Target, a DUF2007 domain-containing protein from Bacteroidota: MAANDWQMVFSTGQAYQAYIIKDLLKDHEIEAVVIDKQDSFYVTVGEIEVYVEAENVIKAKHLIKKADF

Starting nanobody (VHH), numbered sequentially along the chain: QVQLVESGGGSVQAGGSLRLSCAASGRTSSILYVAWFRQAPGKERENVAVIRIVDDATYYAESVKGRFTISRDNAKNTVYLQMNSLKPEDTAVYYCAAIAPVRDYDGRPYTKAYWGQGTQVTVSS

Predicted complex (target, then binder):
Amino acid sequence: MAANDWQMVFSTGQAYQAYIIKDLLKDHEIEAVVIDKQDSFYVTVGEIEVYVEAENVIKAKHLIKKADF
Amino acid sequence: QVQLVESGGGSVQAGGSLRLSCAASGRTSSILYVAWFRQAPGKERENVAVIRIVDDATYYAESVKGRFTISRDNAKNTVYLQMNSLKPEDTAVYYCAAIAPVRDYDGRPYTKAYWGQGTQVTVSS
Repeated sequence: MAANDWQMVFSTGQAYQAYIIKDLLKDHEIEAVVIDKQDSFYVTVGEIEVYVEAENVIKAKHLIKKADF
Repeated sequence: QVQLVESGGGSVQAGGSLRLSCAASGRTSSILYVAWFRQAPGKERENVAVIRIVDDATYYAESVKGRFTISRDNAKNTVYLQMNSLKPEDTAVYYCAAIAPVRDYDGRPYTKAYWGQGTQVTVSS
């Protein structure tokens, strides 16, 4: 199986940052999902992650870079 | 949306091996994570192994590290759990689960977990 529909655009150790990014993206008409390691899997790999649909990846990464995280 | 079917369970002597399969169908291109869980009688369900689909990053519970391996075959939309050096305490029903974004009726995305039916693994001493 291949994860083509949604792409990771941000990863952080602190959940509040992921939700700030989600809100920033929503302000620019980009919907995002946050994968929080405490939610669906008791133990997960990596940090808290923000995903957007593939068509929005370039714009989302640009907006995130401008926000200077 | 996403359907998962486990197979490969059975009975084996301690020290033996089994390979579990989790076949995915439906919107498999939206799956972000696949995990194996297990539940032994009288115990809570526990995570055993996780694979992140975008890059195959993996995680293992300490109790199985070095003995179990999670992997996948993109061509078959299947995730595997290779279980080696099995112990009686590995006896459980094993479930695969997948995490994928879905949209509500307003079009807003959220993540949802999908579960297979489970497959029994019994390890006798």

All structures and binding outcomes here are computed estimates, and none has been measured.

## Mutant 1

P109N/Y110N changes neighbors in the binder's CDR3. Pro109 rests against the target's Trp6, Glu31 and Val33, while Tyr110 only grazes Val33.

This variant should bind much less tightly than the starting design, which remains the incumbent. It has no reliable docked arrangement. Losing proline's rigidity and nonpolar surface may be responsible, but the two mutations are not tested separately.

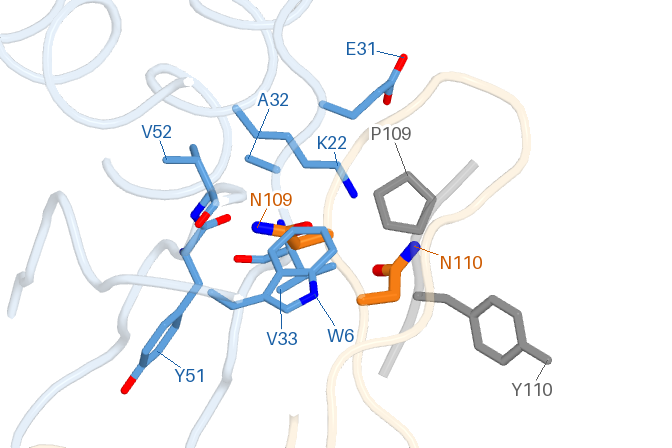
P109N/Y110N laid onto the starting pose near the target's Trp6, Glu31 and Val33, with old side chains gray, new ones orange and target residues blue. The close-ups each come from a single predicted structure, whose polar contacts are dashed; a bond that most other predictions lack is treated as absent in the text.

## Mutant 2

In L32I/Y33F/V50F, binder Leu32 starts against the target's Ile35 and Tyr51, Tyr33 hydrogen-bonds to Glu49, and Val50 brushes Val43.

Predicted binding holds roughly steady, and the incumbent stays. Ile32 keeps leucine's partners and adds Trp6. Phe33 cannot make the hydrogen bond but meets the target's Ile35, Lys37 and Phe41, and Phe50 also reaches Lys37 and Phe41. The new packing may offset the lost bond.

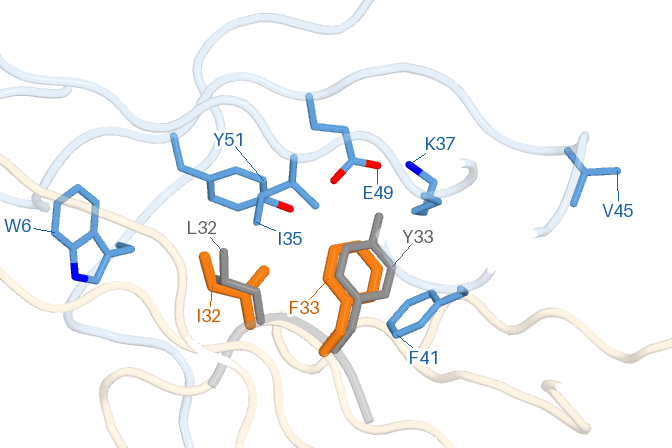
Y33F and L32I with the target's Trp6, Ile35, Lys37, Phe41, Glu49 and Tyr51.

## Mutant 3

R27K/I99Y/P101I/R103H alters the binder's salt bridges from Arg27 to target Asp5 and from Arg103 to target Glu53. It also replaces Ile99, which lies on the target's Phe41, and Pro101, on Trp6 and Val33.

The set renders the binder less potent in the prediction and is dropped. Lys27, Tyr99 and Ile101 keep their predecessors' partners, but His103 only skims Trp6 and Glu53. The missing salt bridge may matter, as may lost contacts with the target's Ala2, Ala3 and Asn4.

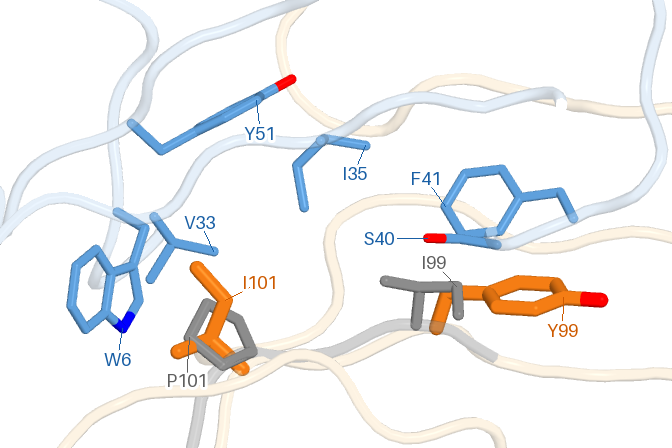
P101I and I99Y with the target's Trp6, Val33 and Phe41.

## Mutant 4

A35Q/R103Y replaces binder Ala35, which touches the target's Phe41, and Arg103, the salt-bridge partner of Glu53.

After these mutations the computed affinity is higher, and this mutant becomes the incumbent. Tyr103 hydrogen-bonds to Glu53 and lies against both that residue and Trp6, whereas Gln35 makes only glancing contact with Tyr42 and Val43. Tyrosine plausibly suits this spot by offering a ring and a hydroxyl together, though its effect is not isolated.

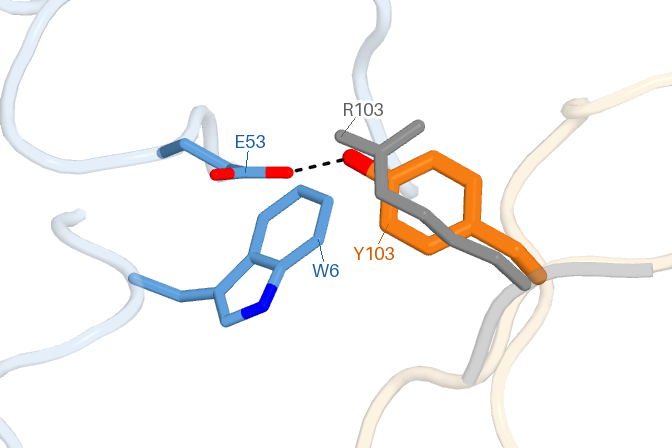
R103Y with the target's Trp6 and Glu53.

## Mutant 5

V54D/P101V changes binder Val54, in light contact with the target's Ala3 and Tyr51, and Pro101, which sits on Trp6 and Val33.

The modeled pair appears to impair binding severely and is discarded. No dependable complex emerges. Valine keeps position 101 nonpolar, while aspartate brings a charge to a largely nonpolar patch, so the cost of shielding it from water is a possible explanation.

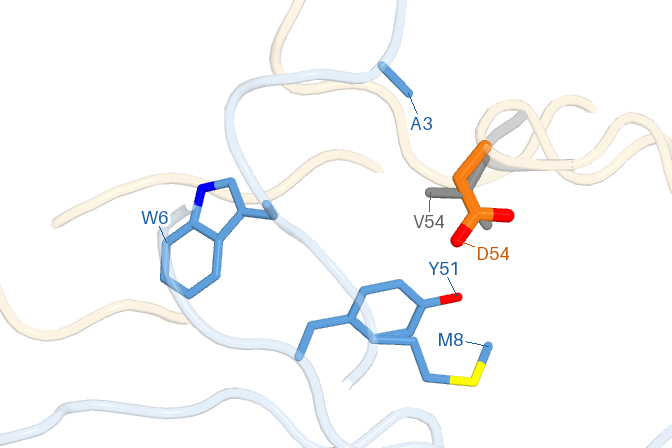
V54D laid onto the incumbent's pose near the target's Ala3, Trp6, Met8 and Tyr51.

## Mutant 6

In V34M/I53L/V54I/P101V, binder Val34 starts on the target's Met1, and Ile53 on Met1, Ala2 and Ala3. Val54 grazes Ala3 and Tyr51, and Pro101 touches Trp6 and Val33.

Predicted binding is essentially unaffected, so the incumbent stands. Ile54 gains packing against Met8 and Tyr51, but Met34 hardly reaches Met1, and Leu53 loses both alanines. Val101 keeps proline's partners. Its acceptance here points toward Asp54 as the trouble in mutant 5.

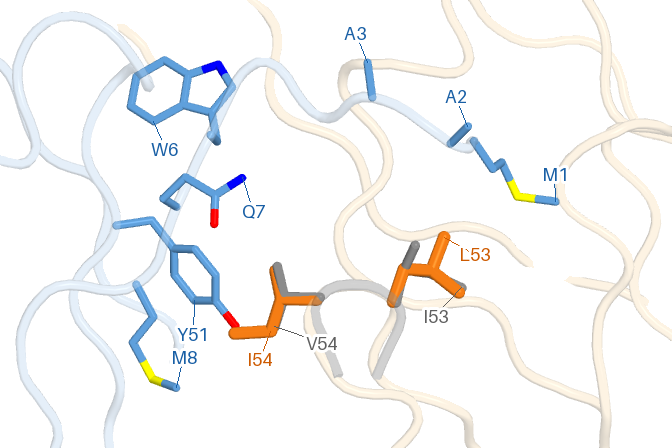
V54I and I53L with the target's Met1, Ala2, Ala3, Met8 and Tyr51.

## Mutant 7

Y33L/I99S shrinks two binder side chains. In the incumbent, Tyr33 touches the target's Val43 and hydrogen-bonds to Glu49, and Ile99 leans on Tyr42.

The variant should bind less tightly than the incumbent and is not kept. Leu33 just brushes Ile35, Ser99 finds no stable partner, and binder Thr111 loses the target's Val33. Unlike in mutant 2, no new packing seems to compensate for the missing hydrogen bond.

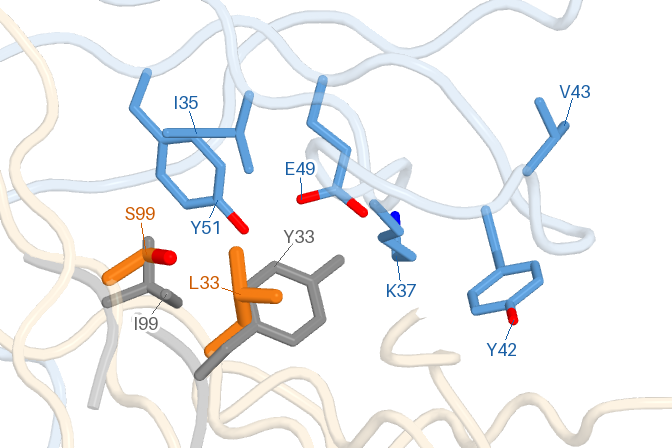
Y33L and I99S with the target's Ile35, Tyr42, Val43 and Glu49.

## Mutant 8

S29K/L32V/Y33F/Y59F includes binder Ser29, which pairs backbone to backbone with the target's Asn4 and Asp5 and makes a further hydrogen bond to Asp5. Leu32 contacts Ile35 and Tyr51, Tyr33 contacts Val43 and Glu49, and Tyr59 contacts Val45.

Computed binding deteriorates sharply, and the incumbent stays. The mutant cannot be placed with confidence. Phe33 is tolerated in mutant 2, so suspicion falls more on the others, perhaps a lysine too long for the backbone pairing or a valine too short for leucine's patch.

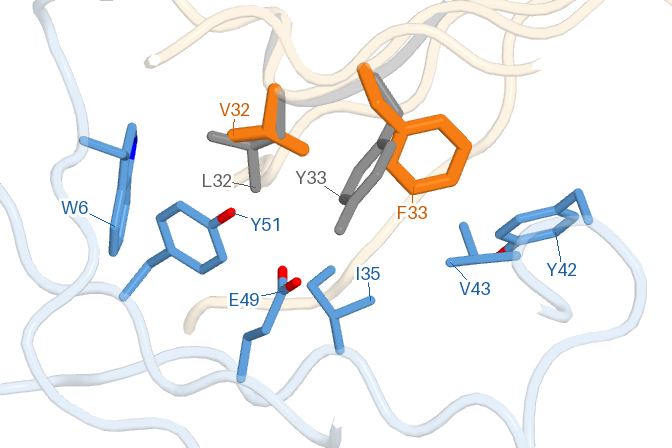
Y33F and L32V laid onto the incumbent's pose near the target's Ile35, Val43, Glu49 and Tyr51.

## Mutant 9

Y33N/V34Y replaces binder Tyr33, which touches the target's Val43 and bonds to Glu49, and Val34, which sits against Met1.

The pair renders the binder far less potent in the prediction and is dropped. Its docking is uncertain. Asparagine may be too short to reach Glu49, and tyrosine may crowd the space around Met1.

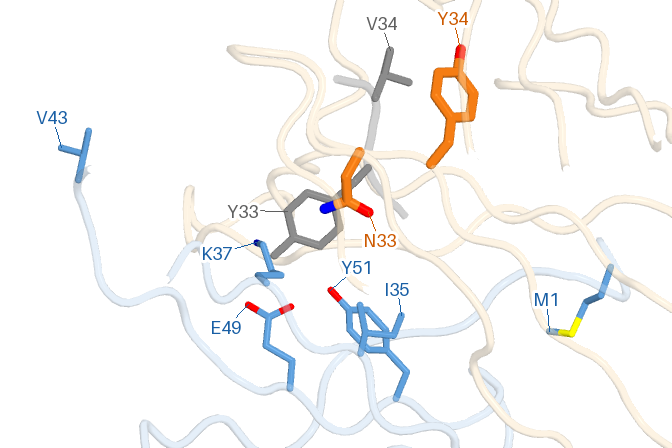
Y33N and V34Y with the target's Met1, Val43 and Glu49.

## Mutant 10

T28F/Q35W puts large rings at two lightly engaged binder positions. Thr28 skims the target's Met1 and Ala2, and Gln35 skims Tyr42 and Val43.

After this change the expected affinity is much lower, and the incumbent is retained. No trustworthy pose is found. Light contact need not mean spare room, and either ring could clash with the target or disturb CDR1.

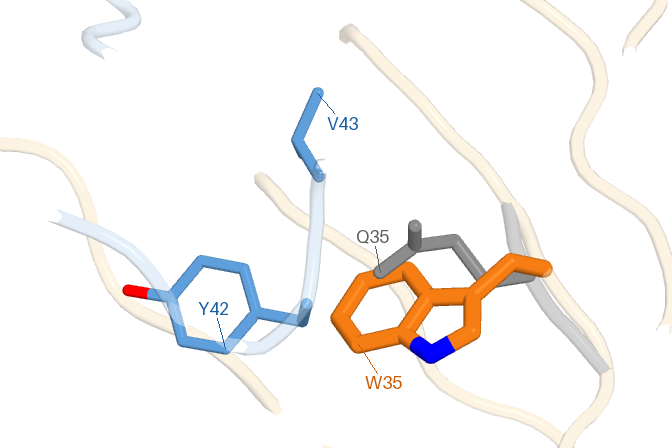
Q35W laid onto the incumbent's pose near the target's Tyr42 and Val43.

## Mutant 11

In Y59N/I99K/T111V/A113D, binder Tyr59 starts on the target's Val45, Ile99 on Tyr42, and Thr111 on Val33 and Ile35. Ala113 has no consistent partner.

The modeled combination appears to enhance binding, and all four mutations enter the new incumbent. Val111 retains only Val33, while Asn59, Lys99 and Asp113 make no lasting contact with the target. These contacts do not explain the gain.

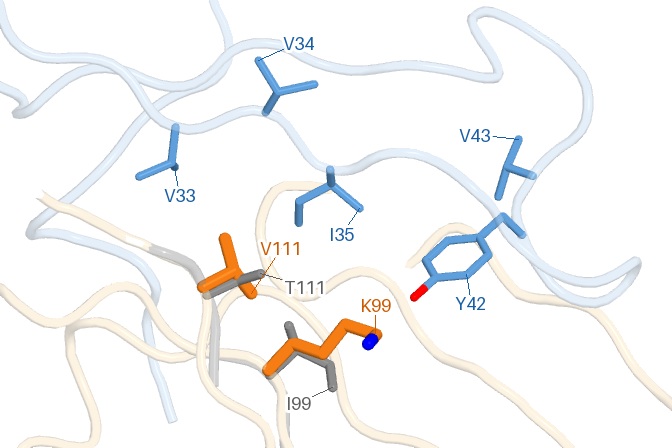
T111V and I99K with the target's Val33, Ile35 and Tyr42.

## Mutant 12

R52N/Y103K replaces binder Arg52, which lies along the target's Met8 and forms a salt bridge with Glu49, and Tyr103, which engages Trp6 and Glu53.

Predicted binding suffers, and neither mutation is kept. Asn52 hydrogen-bonds to Tyr51 but gives up both of arginine's partners. Lys103 forms a salt bridge with Glu53 but leaves Trp6. Both old residues combine packing with a polar bond, which may be their advantage.

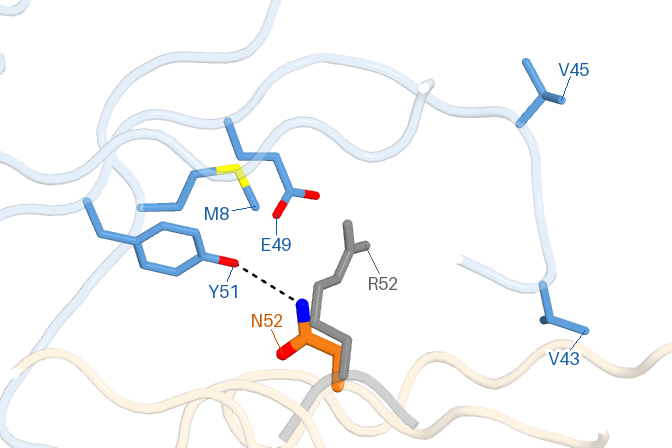
R52N with the target's Met8, Glu49 and Tyr51.

## Mutant 13

S30T/L32W/Y33W enlarges three CDR1 residues. Binder Ser30 touches the target's Asp5, and Leu32 touches Ile35 and Tyr51. Tyr33 now lies against Ile35 and Glu49, still hydrogen-bonded to the latter.

This variant should bind far less tightly than the incumbent, which stays. Trp32 spreads over Trp6, Val33, Ile35 and Tyr51, but the pose shifts. Trp33 keeps only Ile35, Thr30 leaves Asp5, and binder Ser29 loses its hydrogen bonds to Asn4 and Asp5. The added bulk probably pushes CDR1 out of register.

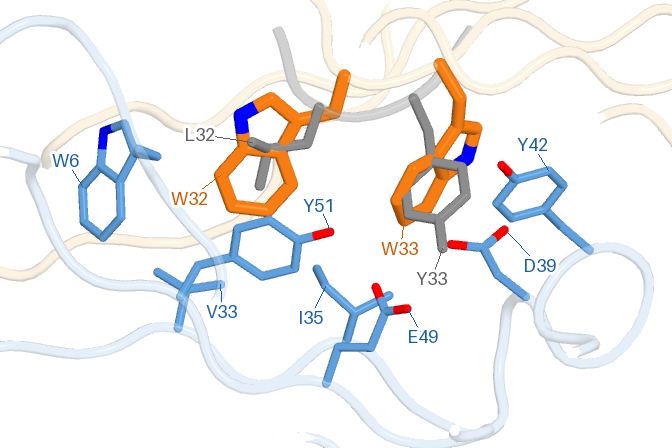
Y33W and L32W with the target's Trp6, Val33, Ile35, Glu49 and Tyr51.

## Mutant 14

R27N/V34F/V111E changes binder Arg27, salt-bridged to the target's Asp5, along with Val34 on Met1 and Val111 on Val33.

Computed binding deteriorates greatly, and the set is discarded. No binding mode is well defined. Each mutation offers a possible reason: Asn27 lacks the charge, Phe34 may crowd Met1 as suspected for Tyr34, and Glu111 brings an acid to a nonpolar strand.

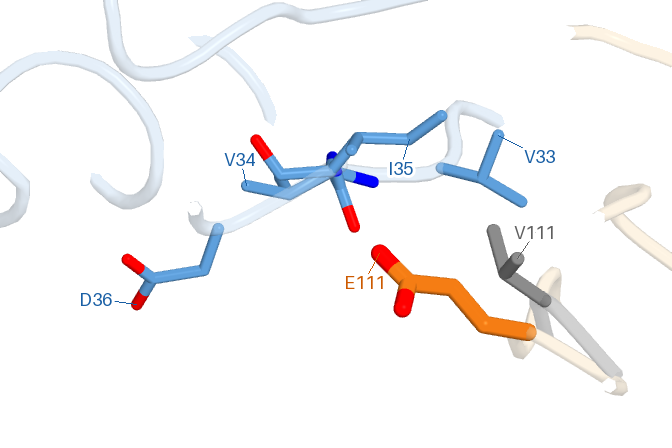
V111E laid onto the incumbent's pose near the target's Val33, Ile35 and Asp36.

## Mutant 15

Q35A/P101V/Y110R restores the original alanine at binder position 35, where glutamine now has no regular partner. Pro101 sits on the target's Trp6 and Val33, and Tyr110 grazes Val33.

These mutations render the binder more potent in the prediction, and the mutant becomes the incumbent. Ala35 regains Phe41, while Val101 and Arg110 keep their predecessors' contacts. Binder Tyr33 also meets Phe41, and binder Asn47 hydrogen-bonds to the backbone of Ser40 and Phe41, though Ser29 loses its bond to target Asn4. The small alanine may let the Phe41 loop settle in, but no mutation is isolated.

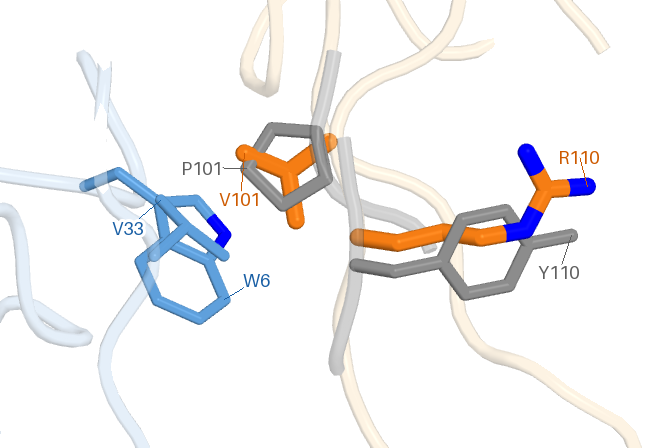
P101V and Y110R with the target's Trp6 and Val33.

## Mutant 16

I31V/K99F/R108Y alters binder Ile31, on the target's Met1, and Arg108, near the like-charged Lys26. In the current incumbent, Lys99 forms a salt bridge with the target's Asp39 and lies against Phe41 and Tyr42.

After these changes the predicted affinity is far lower, and the incumbent stands. The complex is not modeled reliably. Any relief from repulsion at Lys26 may be outweighed by losing the Asp39 salt bridge or trimming the contact with Met1.

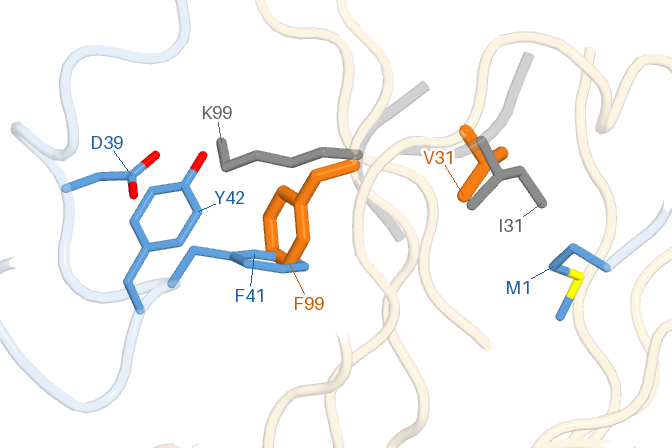
K99F and I31V laid onto the incumbent's pose near the target's Met1, Asp39, Phe41 and Tyr42.

## Mutant 17

In S29N/Y33R/A98L/D113Y, binder Ser29 starts hydrogen-bonded to the target's Asp5. Tyr33 touches Phe41 and Tyr42 and bonds to Glu49, Ala98 brushes Phe41, and Asp113 sits near the like-charged Asp39.

The modeled set appears to impair binding heavily and is dropped. No credible pose results. Arginine could in principle pair with Glu49, but may fit the aromatic surroundings poorly, and leucine may crowd Phe41. The cause remains unresolved.

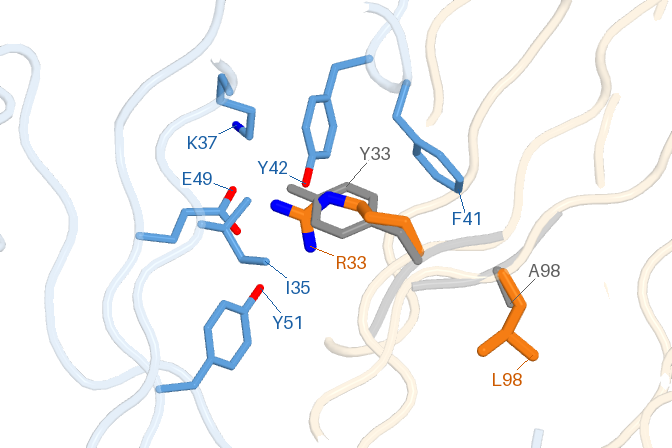
Y33R and A98L laid onto the incumbent's pose near the target's Phe41, Tyr42 and Glu49.

## Mutant 18

S29N/R52M/I53N/K99I replaces binder Ser29, bonded to the target's Asp5, and Ile53, on Met1. Arg52 engages Met8 and Glu49, and Lys99 engages Asp39, Phe41 and Tyr42.

Predicted binding suffers badly, and the incumbent stays. Asn29 keeps the backbone pairing and touches Ala3 but loses the additional bond to Asp5. Asn53 trades Met1 for a hydrogen bond to Asn4. Met52 only skirts Lys37, Glu49 and Tyr51, and Ile99 retains just Phe41. Losing the salt bridges to Glu49 and Asp39 probably contributes.

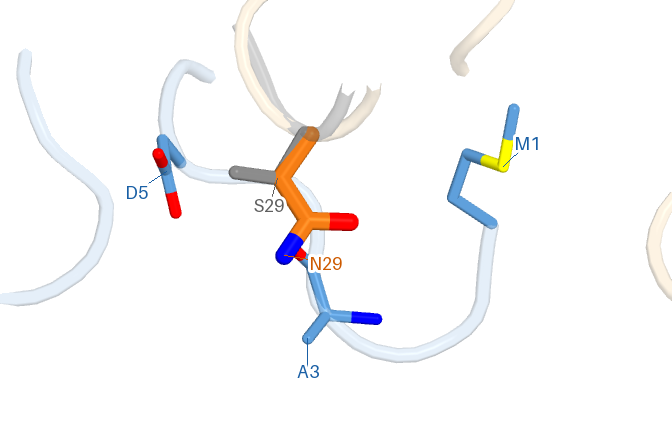
S29N with the target's Met1, Ala3 and Asp5.

## The resulting design

Mutant 15 is the best overall: QVQLVESGGGSVQAGGSLRLSCAASGRTSSILYVAWFRQAPGKERENVAVIRIVDDATNYAESVKGRFTISRDNAKNTVYLQMNSLKPEDTAVYYCAAKAVVYDYDGRPRVKDYWGQGTQVTVSS

It carries Y59N/I99K/P101V/R103Y/Y110R/T111V/A113D, with position 35 back at alanine. Its interface is modeled with confidence, and it is predicted to bind far better than the starting design.

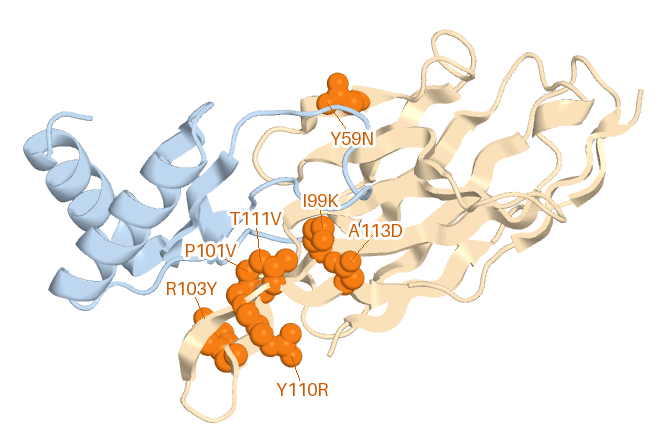
The whole final complex, with the target pale blue, the binder pale orange and side chains that differ from the start as orange spheres.

## What the target wants

The predictions favor moderately sized nonpolar side chains over the target's hydrophobic patches. Binder Ile31, Val34 and Ile53 surround Met1, helped by the framework. Leucine or isoleucine at 32 covers Ile35 and Tyr51, with Val54 also against Tyr51. Val101, Pro109 and Val111 cover the Trp6 and Val33 surface. The target's Phe41 rests among binder Ala35, Phe37, Val50 and Ala97, and a small residue at 35 appears to suit it.

For the target's acids, the predictions favor partners that often pack as well as bond: Tyr33 and Arg52 at Glu49, Lys99 at Asp39, and Tyr103 at Glu53 beside Trp6. Arg27 and a small Ser29 hold Asp5.

They disfavor designs with tryptophan at 32, 33 or 35, aromatics at 34, acids at 54 or 111, larger residues at 29, or replacements for Arg52 or Lys99. Mutants that remove the like-charge pairings at 108 and 113 bring no predicted gain. Because every mutant changes several residues, these preferences are inferences from combinations.